Researcher: The target is the bacterial anaerobic ribonucleoside-triphosphate reductase activating protein, or possibly one domain of it. The site spans a strand, neighbouring loops and a helix, and the binder is a 63-residue minibinder.

Target sequence: MIIGGFHPLSLSDFPETPAAVLFLQGCNWQCRYCHNQELIPRKAQGPALDYATILECLRARDKILRGVVFTGGEPTLHNDLQQYMVRVKKLGLRIKLDSNGSHPRRLRSLVQSGVLDYIAMDIKAPLDKYEMITGTRVKKEDILESIDIISTSGIKHQFRTTWPTELLTQGDIEEIRSFLPARSPYVLQKCRR

Starting binder: MTNEELVEEALDIIREAQRMNGYVPNAEEVAALMRYLARLSGDDAIIDLFEERFEEFLEEISQ

Backbone model:
Amino acid sequence: MIIGGFHPLSLSDFPETPAAVLFLQGCNWQCRYCHNQELIPRKAQGPALDYATILECLRARDKILRGVVFTGGEPTLHNDLQQYMVRVKKLGLRIKLDSNGSHPRRLRSLVQSGVLDYIAMDIKAPLDKYEMITGTRVKKEDILESIDIISTSGIKHQFRTTWPTELLTQGDIEEIRSFLPARSPYVLQKCRR
Amino acid sequence: MTNEELVEEALDIIREAQRMNGYVPNAEEVAALMRYLARLSGDDAIIDLFEERFEEFLEEISQ
């Protein structure tokens, strides 16, 4: 697992949970409105962050911090992700996963392990427009499978879209709503100016 | 832990995040943290203490 960034505190990334944020290096997509473009390359882009040092920082803050967000590029690219999450869990911290949902089998394995306390999955576009937004061919069946895995998992979750109004219309947003489970929260995020 | 100890631990994390990333909580984030601290401590007096110490932090970084 390659760590591309670390924020010692977020009050907004994990609902109702003061959390640290781990940004994992590498993504399988090249999304046009990616907020973390420096995390797309699969190689480290600077000095490697030491996970043992991060765990000690988390332990030292255990009266305030209650969770860790695994985000970045795409955390599910890392075959050893679960092992790292287990070490955080042993500190008594809750785990949120941010994912693009491109690897339903890996997502299912993480869900089944019981390590996850919250999942946010990005919904980039209506299924027919995924390649336009992601810059990558995307298997629509994998996205739908990941939605089903998350929505039936019993884990707290949300689906979310960063809405680029130059590329996606209100009709596109309604189309996204139409294929999401009615019982699952859906959040529209404002684009950066 | 006392109210003072909880507030100081919260501010130490905020100082570290500011040093590392330039992070300063906005008004909504501060309100959420104060509600969280009140739940942890069981004492709403922690809110006033945090507000006082957070104002001091903002003055420190405004130089």

Modeller: The site includes the target's strand residues Phe6 and His7, loops from Pro8 to Pro18, and the stretch from Cys57 to Arg66. All structures and outcomes here are computed predictions, plausible but unverified by measurement.

Researcher: The starting binder is our working design. Does predicted binding go down with I13E+Y36W?

Modeller: No, it stays about level, so neither mutation is kept. In the binder's first helix, Glu13 forms a salt bridge with target Arg61 but gives up isoleucine's packing against Pro8 and Leu9. In the second, Trp36 still meets target Pro18 and Arg66, without tyrosine's hydrogen bonds. Gains and losses may cancel.

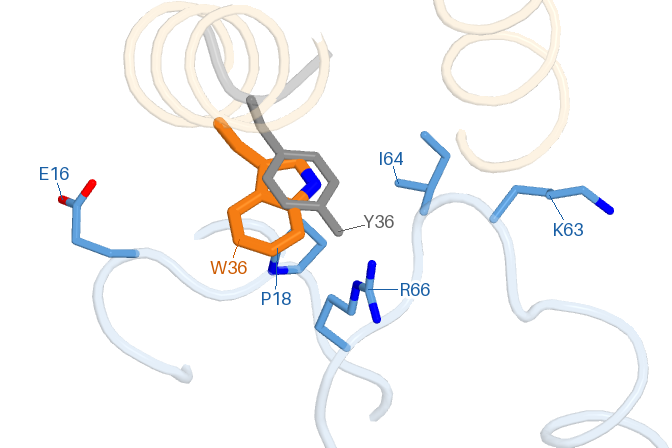
Y36W near target Pro18, Ile64 and Arg66, with the old side chain gray, the new one orange and target residues blue. In every panel, a dashed line is a polar contact in that particular model; the discussion ignores those that don't recur across predictions.

Researcher: Does E9W+L37W make the binder less sticky in the model?

Modeller: Yes, far less, and both are dropped. Binder Glu9, in the first helix, lay against target Arg61, Lys63 and Ile64, while Leu37, in the second, grazed Ile64. The variant has no reliable placement, so contacts cannot say which tryptophan is responsible.

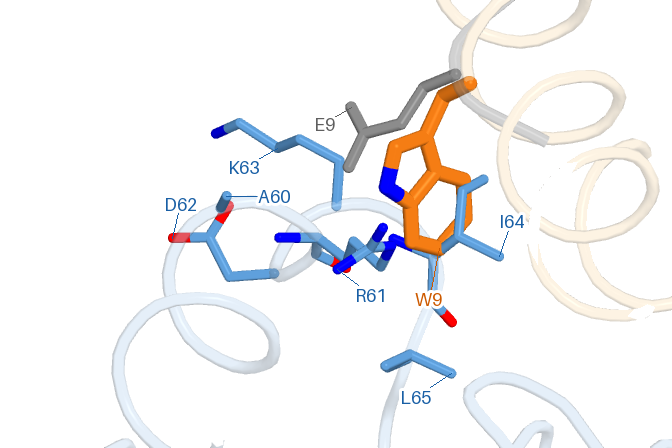
E9W near target Arg61, Lys63 and Ile64, with the variant laid onto the earlier pose.

Researcher: Would one expect E16L to bind less well than the working design?

Modeller: No, much better binding is expected, and it becomes the working design. Like the glutamate it replaces, this first-helix leucine rests on target Pro8, but an uncharged, greasy side chain probably suits the proline ring better. Binder Asp12 also gains a salt bridge to target Arg61, and Ile13 reaches target Leu65.

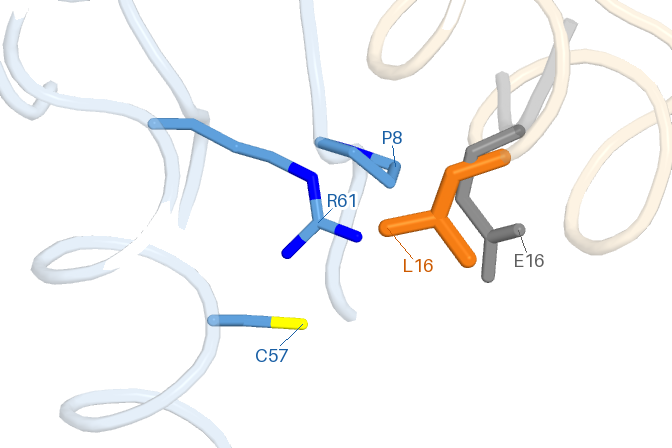
E16L with target Pro8, Cys57 and Arg61.

Researcher: Tighter or looser predicted binding after M20F+L40M?

Modeller: Much looser, so both are discarded. Binder Met20, late in the first helix, touches target Phe6 and Pro8, whereas phenylalanine keeps only Phe6. Position 40, in the second helix, just brushes target Lys63 and Ile64 either way. Losing Pro8 may matter, but this trial doesn't separate the mutations.

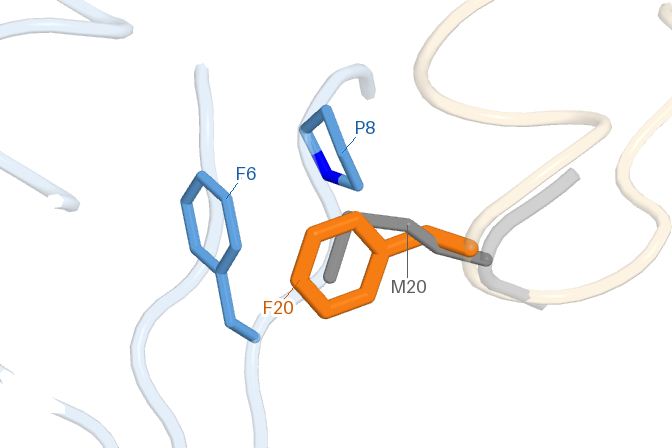
M20F with target Phe6 and Pro8.

Researcher: After L37V, does computed binding fall?

Modeller: Yes, it falls, and leucine stays. Either side chain only skims target Ile64, so direct contact explains little. Valine is shorter and less suited to helices, and might support the binder's fold less well. Binder Asn21 also loses its packing on target His7.

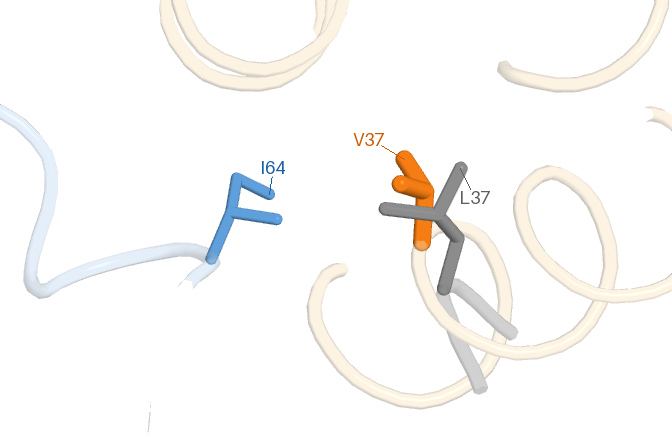
L37V with target Ile64.

Researcher: Is the Y36H variant predicted to be less sticky?

Modeller: No, about equally sticky, and tyrosine remains. Histidine preserves the contact with target Pro18 and the hydrogen bond to the Ile64 backbone, while shifting its packing from Ile64 to Arg66. A smaller ring that donates a hydrogen bond seems able to do the same job.

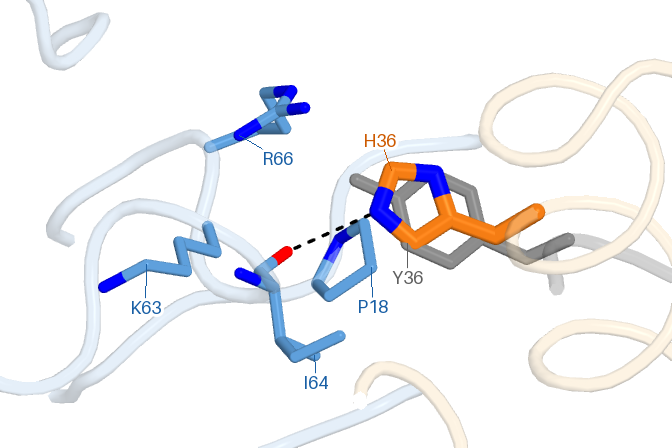
Y36H with target Pro18, Ile64 and Arg66.

Researcher: Should we anticipate weaker binding from I13L+L37E?

Modeller: Yes, weaker binding is anticipated, and the pair is set aside. Binder Leu13 touches the same target residues as isoleucine: Pro8, Leu9, Arg61, Ile64 and Leu65. Glu37 trades a faint Ile64 contact for a salt bridge with target Arg66. That attraction doesn't deliver a net gain, though either mutation could carry the cost.

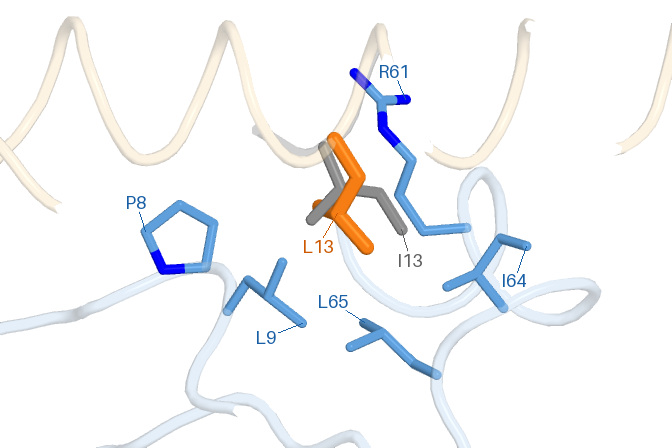
I13L with target Pro8, Leu9, Arg61, Ile64 and Leu65.

Researcher: With N21K, is the modelled binding tighter or looser?

Modeller: Far looser, so asparagine stays. Binder Asn21, at the end of the first helix, packs against target His7 and hydrogen-bonds to the Phe6 backbone. Lysine retains only the packing. The short amide probably fits the strand's backbone in a way a long, charged side chain cannot.

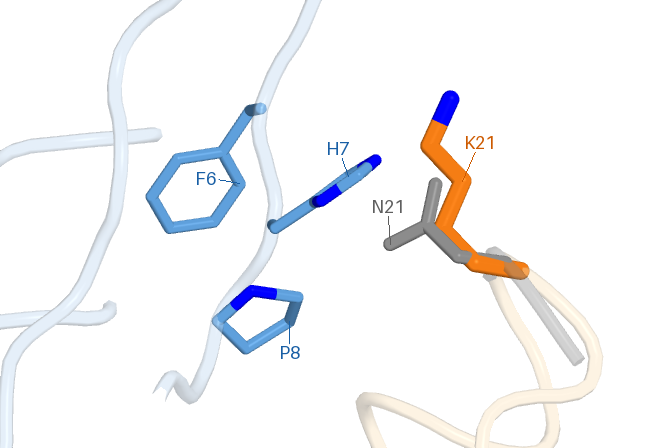
N21K with target Phe6, His7 and Pro8.

Researcher: Does L6E+Y36G lower the predicted binding?

Modeller: Yes, sharply, and neither is kept. The model cannot settle on a bound arrangement. Binder Leu6, early in the first helix, lay lightly against target Lys63 and Ile64, and now becomes charged. Glycine removes the ring that met target Pro18 and Ile64, and tends to loosen helices. Either could contribute.

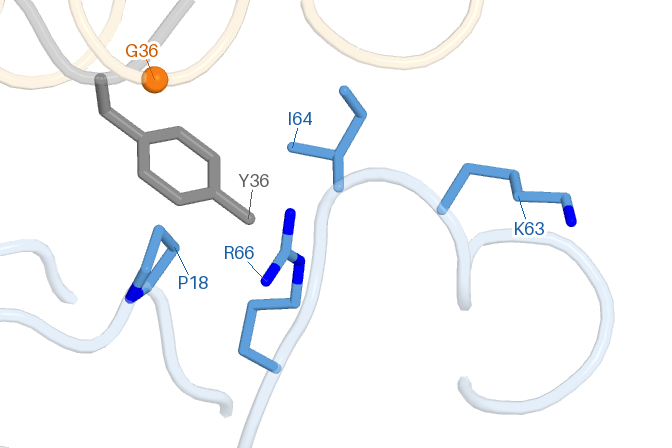
Y36G with target Pro18, Ile64 and Arg66.

Researcher: With E9W alone, does the binder lose stickiness in the prediction?

Modeller: Yes, it does, so glutamate stays. Tryptophan keeps the packing on target Arg61, Lys63 and Ile64, adds Ala60, and removes a negative charge near Asp62. However, it forfeits glutamate's hydrogen bonds to the target backbone at Lys63 and Ile64, and binder Ile13 leaves target Pro8. The extra bulk apparently doesn't repay those losses.

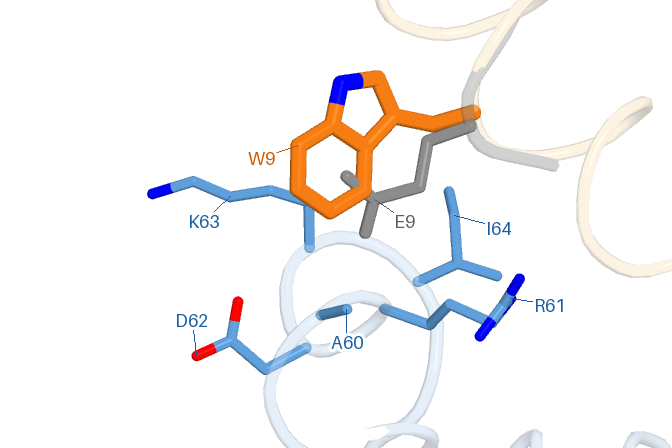
E9W with target Ala60, Arg61, Asp62, Lys63 and Ile64.

Researcher: Would L16K be expected to bind less well than the working design?

Modeller: Yes, far less well, and leucine is retained. Its contact with target Pro8 gives way to an uncertain placement of the binder. Since leucine outperforms both glutamate and lysine here, the position seems to favor a nonpolar side chain. Lysine might also be repelled by target Arg61.

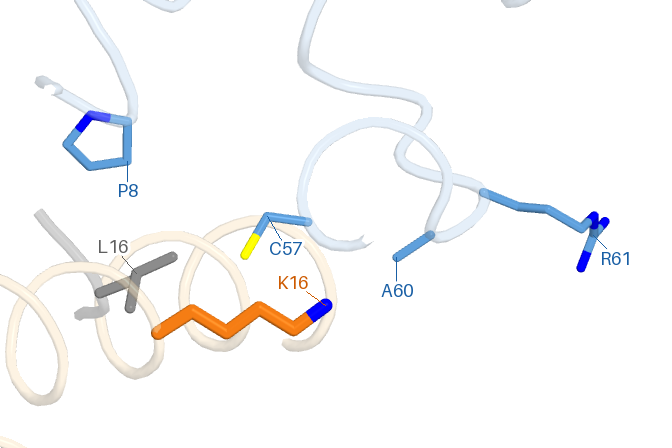
L16K with target Pro8, Cys57 and Arg61.

Researcher: Does the model have Y23R+L37V binding tighter or looser?

Modeller: Looser, so neither goes forward. Binder Tyr23, in the loop between the helices, rests on target Leu9, while arginine merely grazes His7. Val37 again has scant contact with target Ile64, and binder Met20 loses target Pro8. L37V is already unfavorable alone, so arginine's share is unclear.

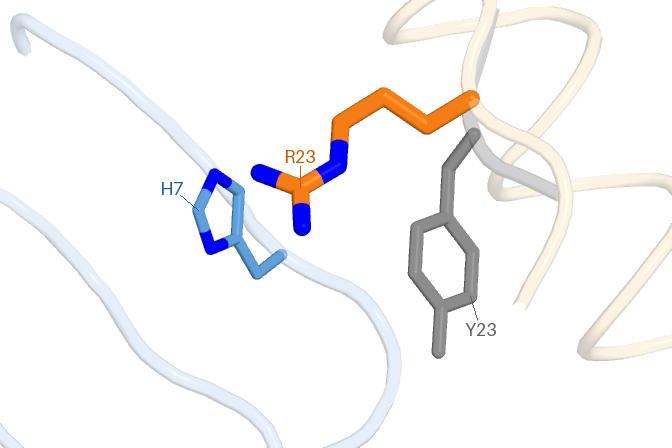
Y23R near target His7, with the old binder laid onto the new pose.

Researcher: Does predicted binding drop with I13L by itself?

Modeller: No, it rises, and I13L joins the working design. Leucine has the same target partners as isoleucine, so the gain may come from a better-fitting shape or its greater preference for helices. Binder Leu16 gains packing on target Arg61 and Glu29 hydrogen-bonds to target Ser12, although Glu9 loses its backbone bond to target Lys63. This points to L37E as the liability in the earlier pair.

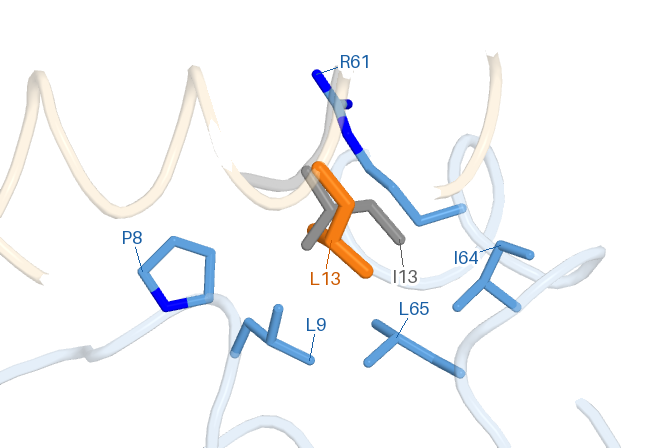
I13L with target Pro8, Leu9, Arg61, Ile64 and Leu65.

Researcher: Is the binder computed to be less sticky with M20Y?

Modeller: Yes, less sticky, so methionine stays. Both side chains touch target Phe6 and Pro8, and the contacts don't explain the decline. With phenylalanine also appearing in an unfavorable variant, a flexible chain may fit here better than a rigid ring.

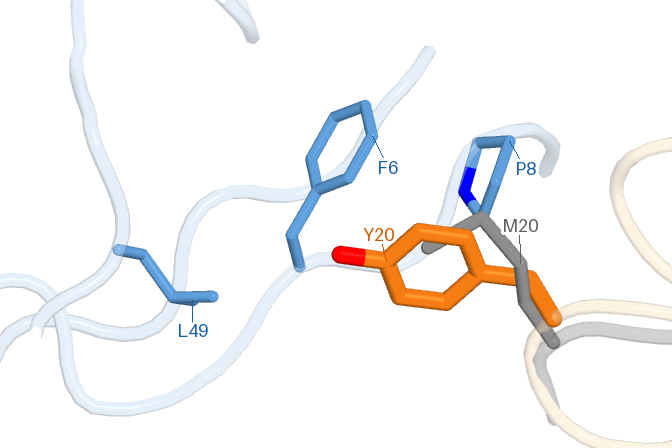
M20Y with target Phe6, Pro8 and Leu49.

Researcher: Would one anticipate poorer binding with Y23S+Y36D?

Modeller: Yes, much poorer binding is anticipated, and both tyrosines remain. Binder Ser23 loses the contact with target Leu9. Asp36 keeps target Pro18 but loses Ile64, Arg66 and the backbone hydrogen bond. Both mutations remove a broad ring from the interface, and their costs cannot be separated.

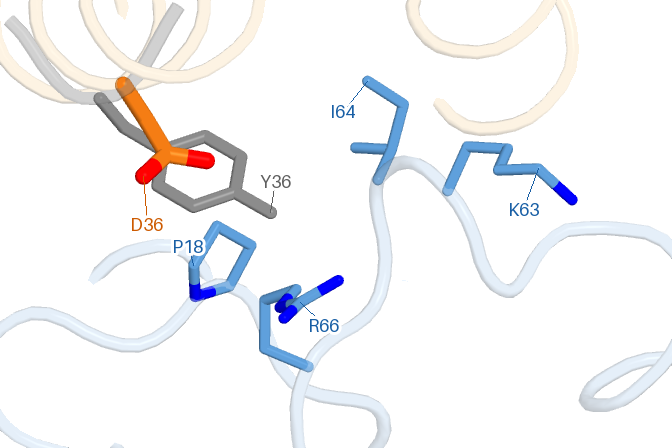
Y36D with target Pro18, Ile64 and Arg66.

Researcher: And A32F+L33F: tighter or looser in the prediction?

Modeller: Tighter, and both enter the working design. In the second helix, binder Ala32 had no lasting target contact, whereas Phe32 lies against the target's Leu11, Glu16, Thr17 and Pro18. Phe33 keeps leucine's contact with target Leu11 and adds Pro18 and Ile64. The rings probably cover surface the smaller residues left open, though neither can be credited alone.

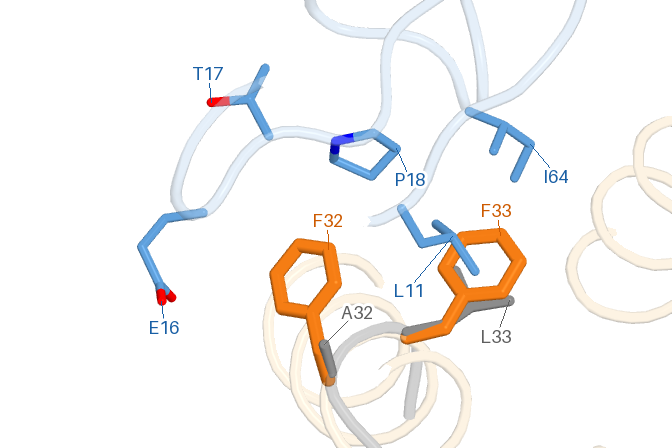
A32F+L33F with target Leu11, Glu16, Thr17, Pro18 and Ile64.

Researcher: Which design is best overall?

Modeller: That one, carrying I13L+E16L+A32F+L33F. It is predicted to bind far better than the start, with a confidently modelled interface.

Final binder: MTNEELVEEALDLIRLAQRMNGYVPNAEEVAFFMRYLARLSGDDAIIDLFEERFEEFLEEISQ

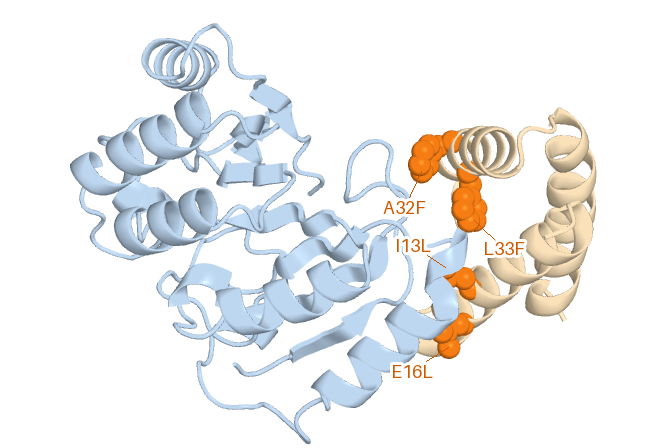
The final complex, with the target pale blue, the binder pale orange and side chains that differ from the start as orange spheres.

Researcher: What does this target want from a binder?

Modeller: The predictions favor nonpolar coverage from both helices. On the first, they favor leucine at binder position 13, among target Pro8, Leu9 and Ile64, leucine at 16 over Pro8, and flexible methionine at 20. On the second, they favor phenylalanines at 32 and 33 together, spanning target Leu11 and Pro18.

Around that core, they favor keeping binder Glu9, Asn21 beside target His7, and probably Tyr23 against target Leu9. Position 36 seems to suit a ring that can hydrogen-bond to the target's Ile64 backbone, either tyrosine or histidine. Leu37 is worth preserving despite its slight contact.

The predictions argue against charge at binder position 16, lysine at 21, tryptophan at 9, tyrosine at 20, and valine or glutamate at 37. Variants with glutamates that form salt bridges to the target's arginines bring no net predicted gain, while the largest advance comes from replacing a charge with leucine beside target Pro8.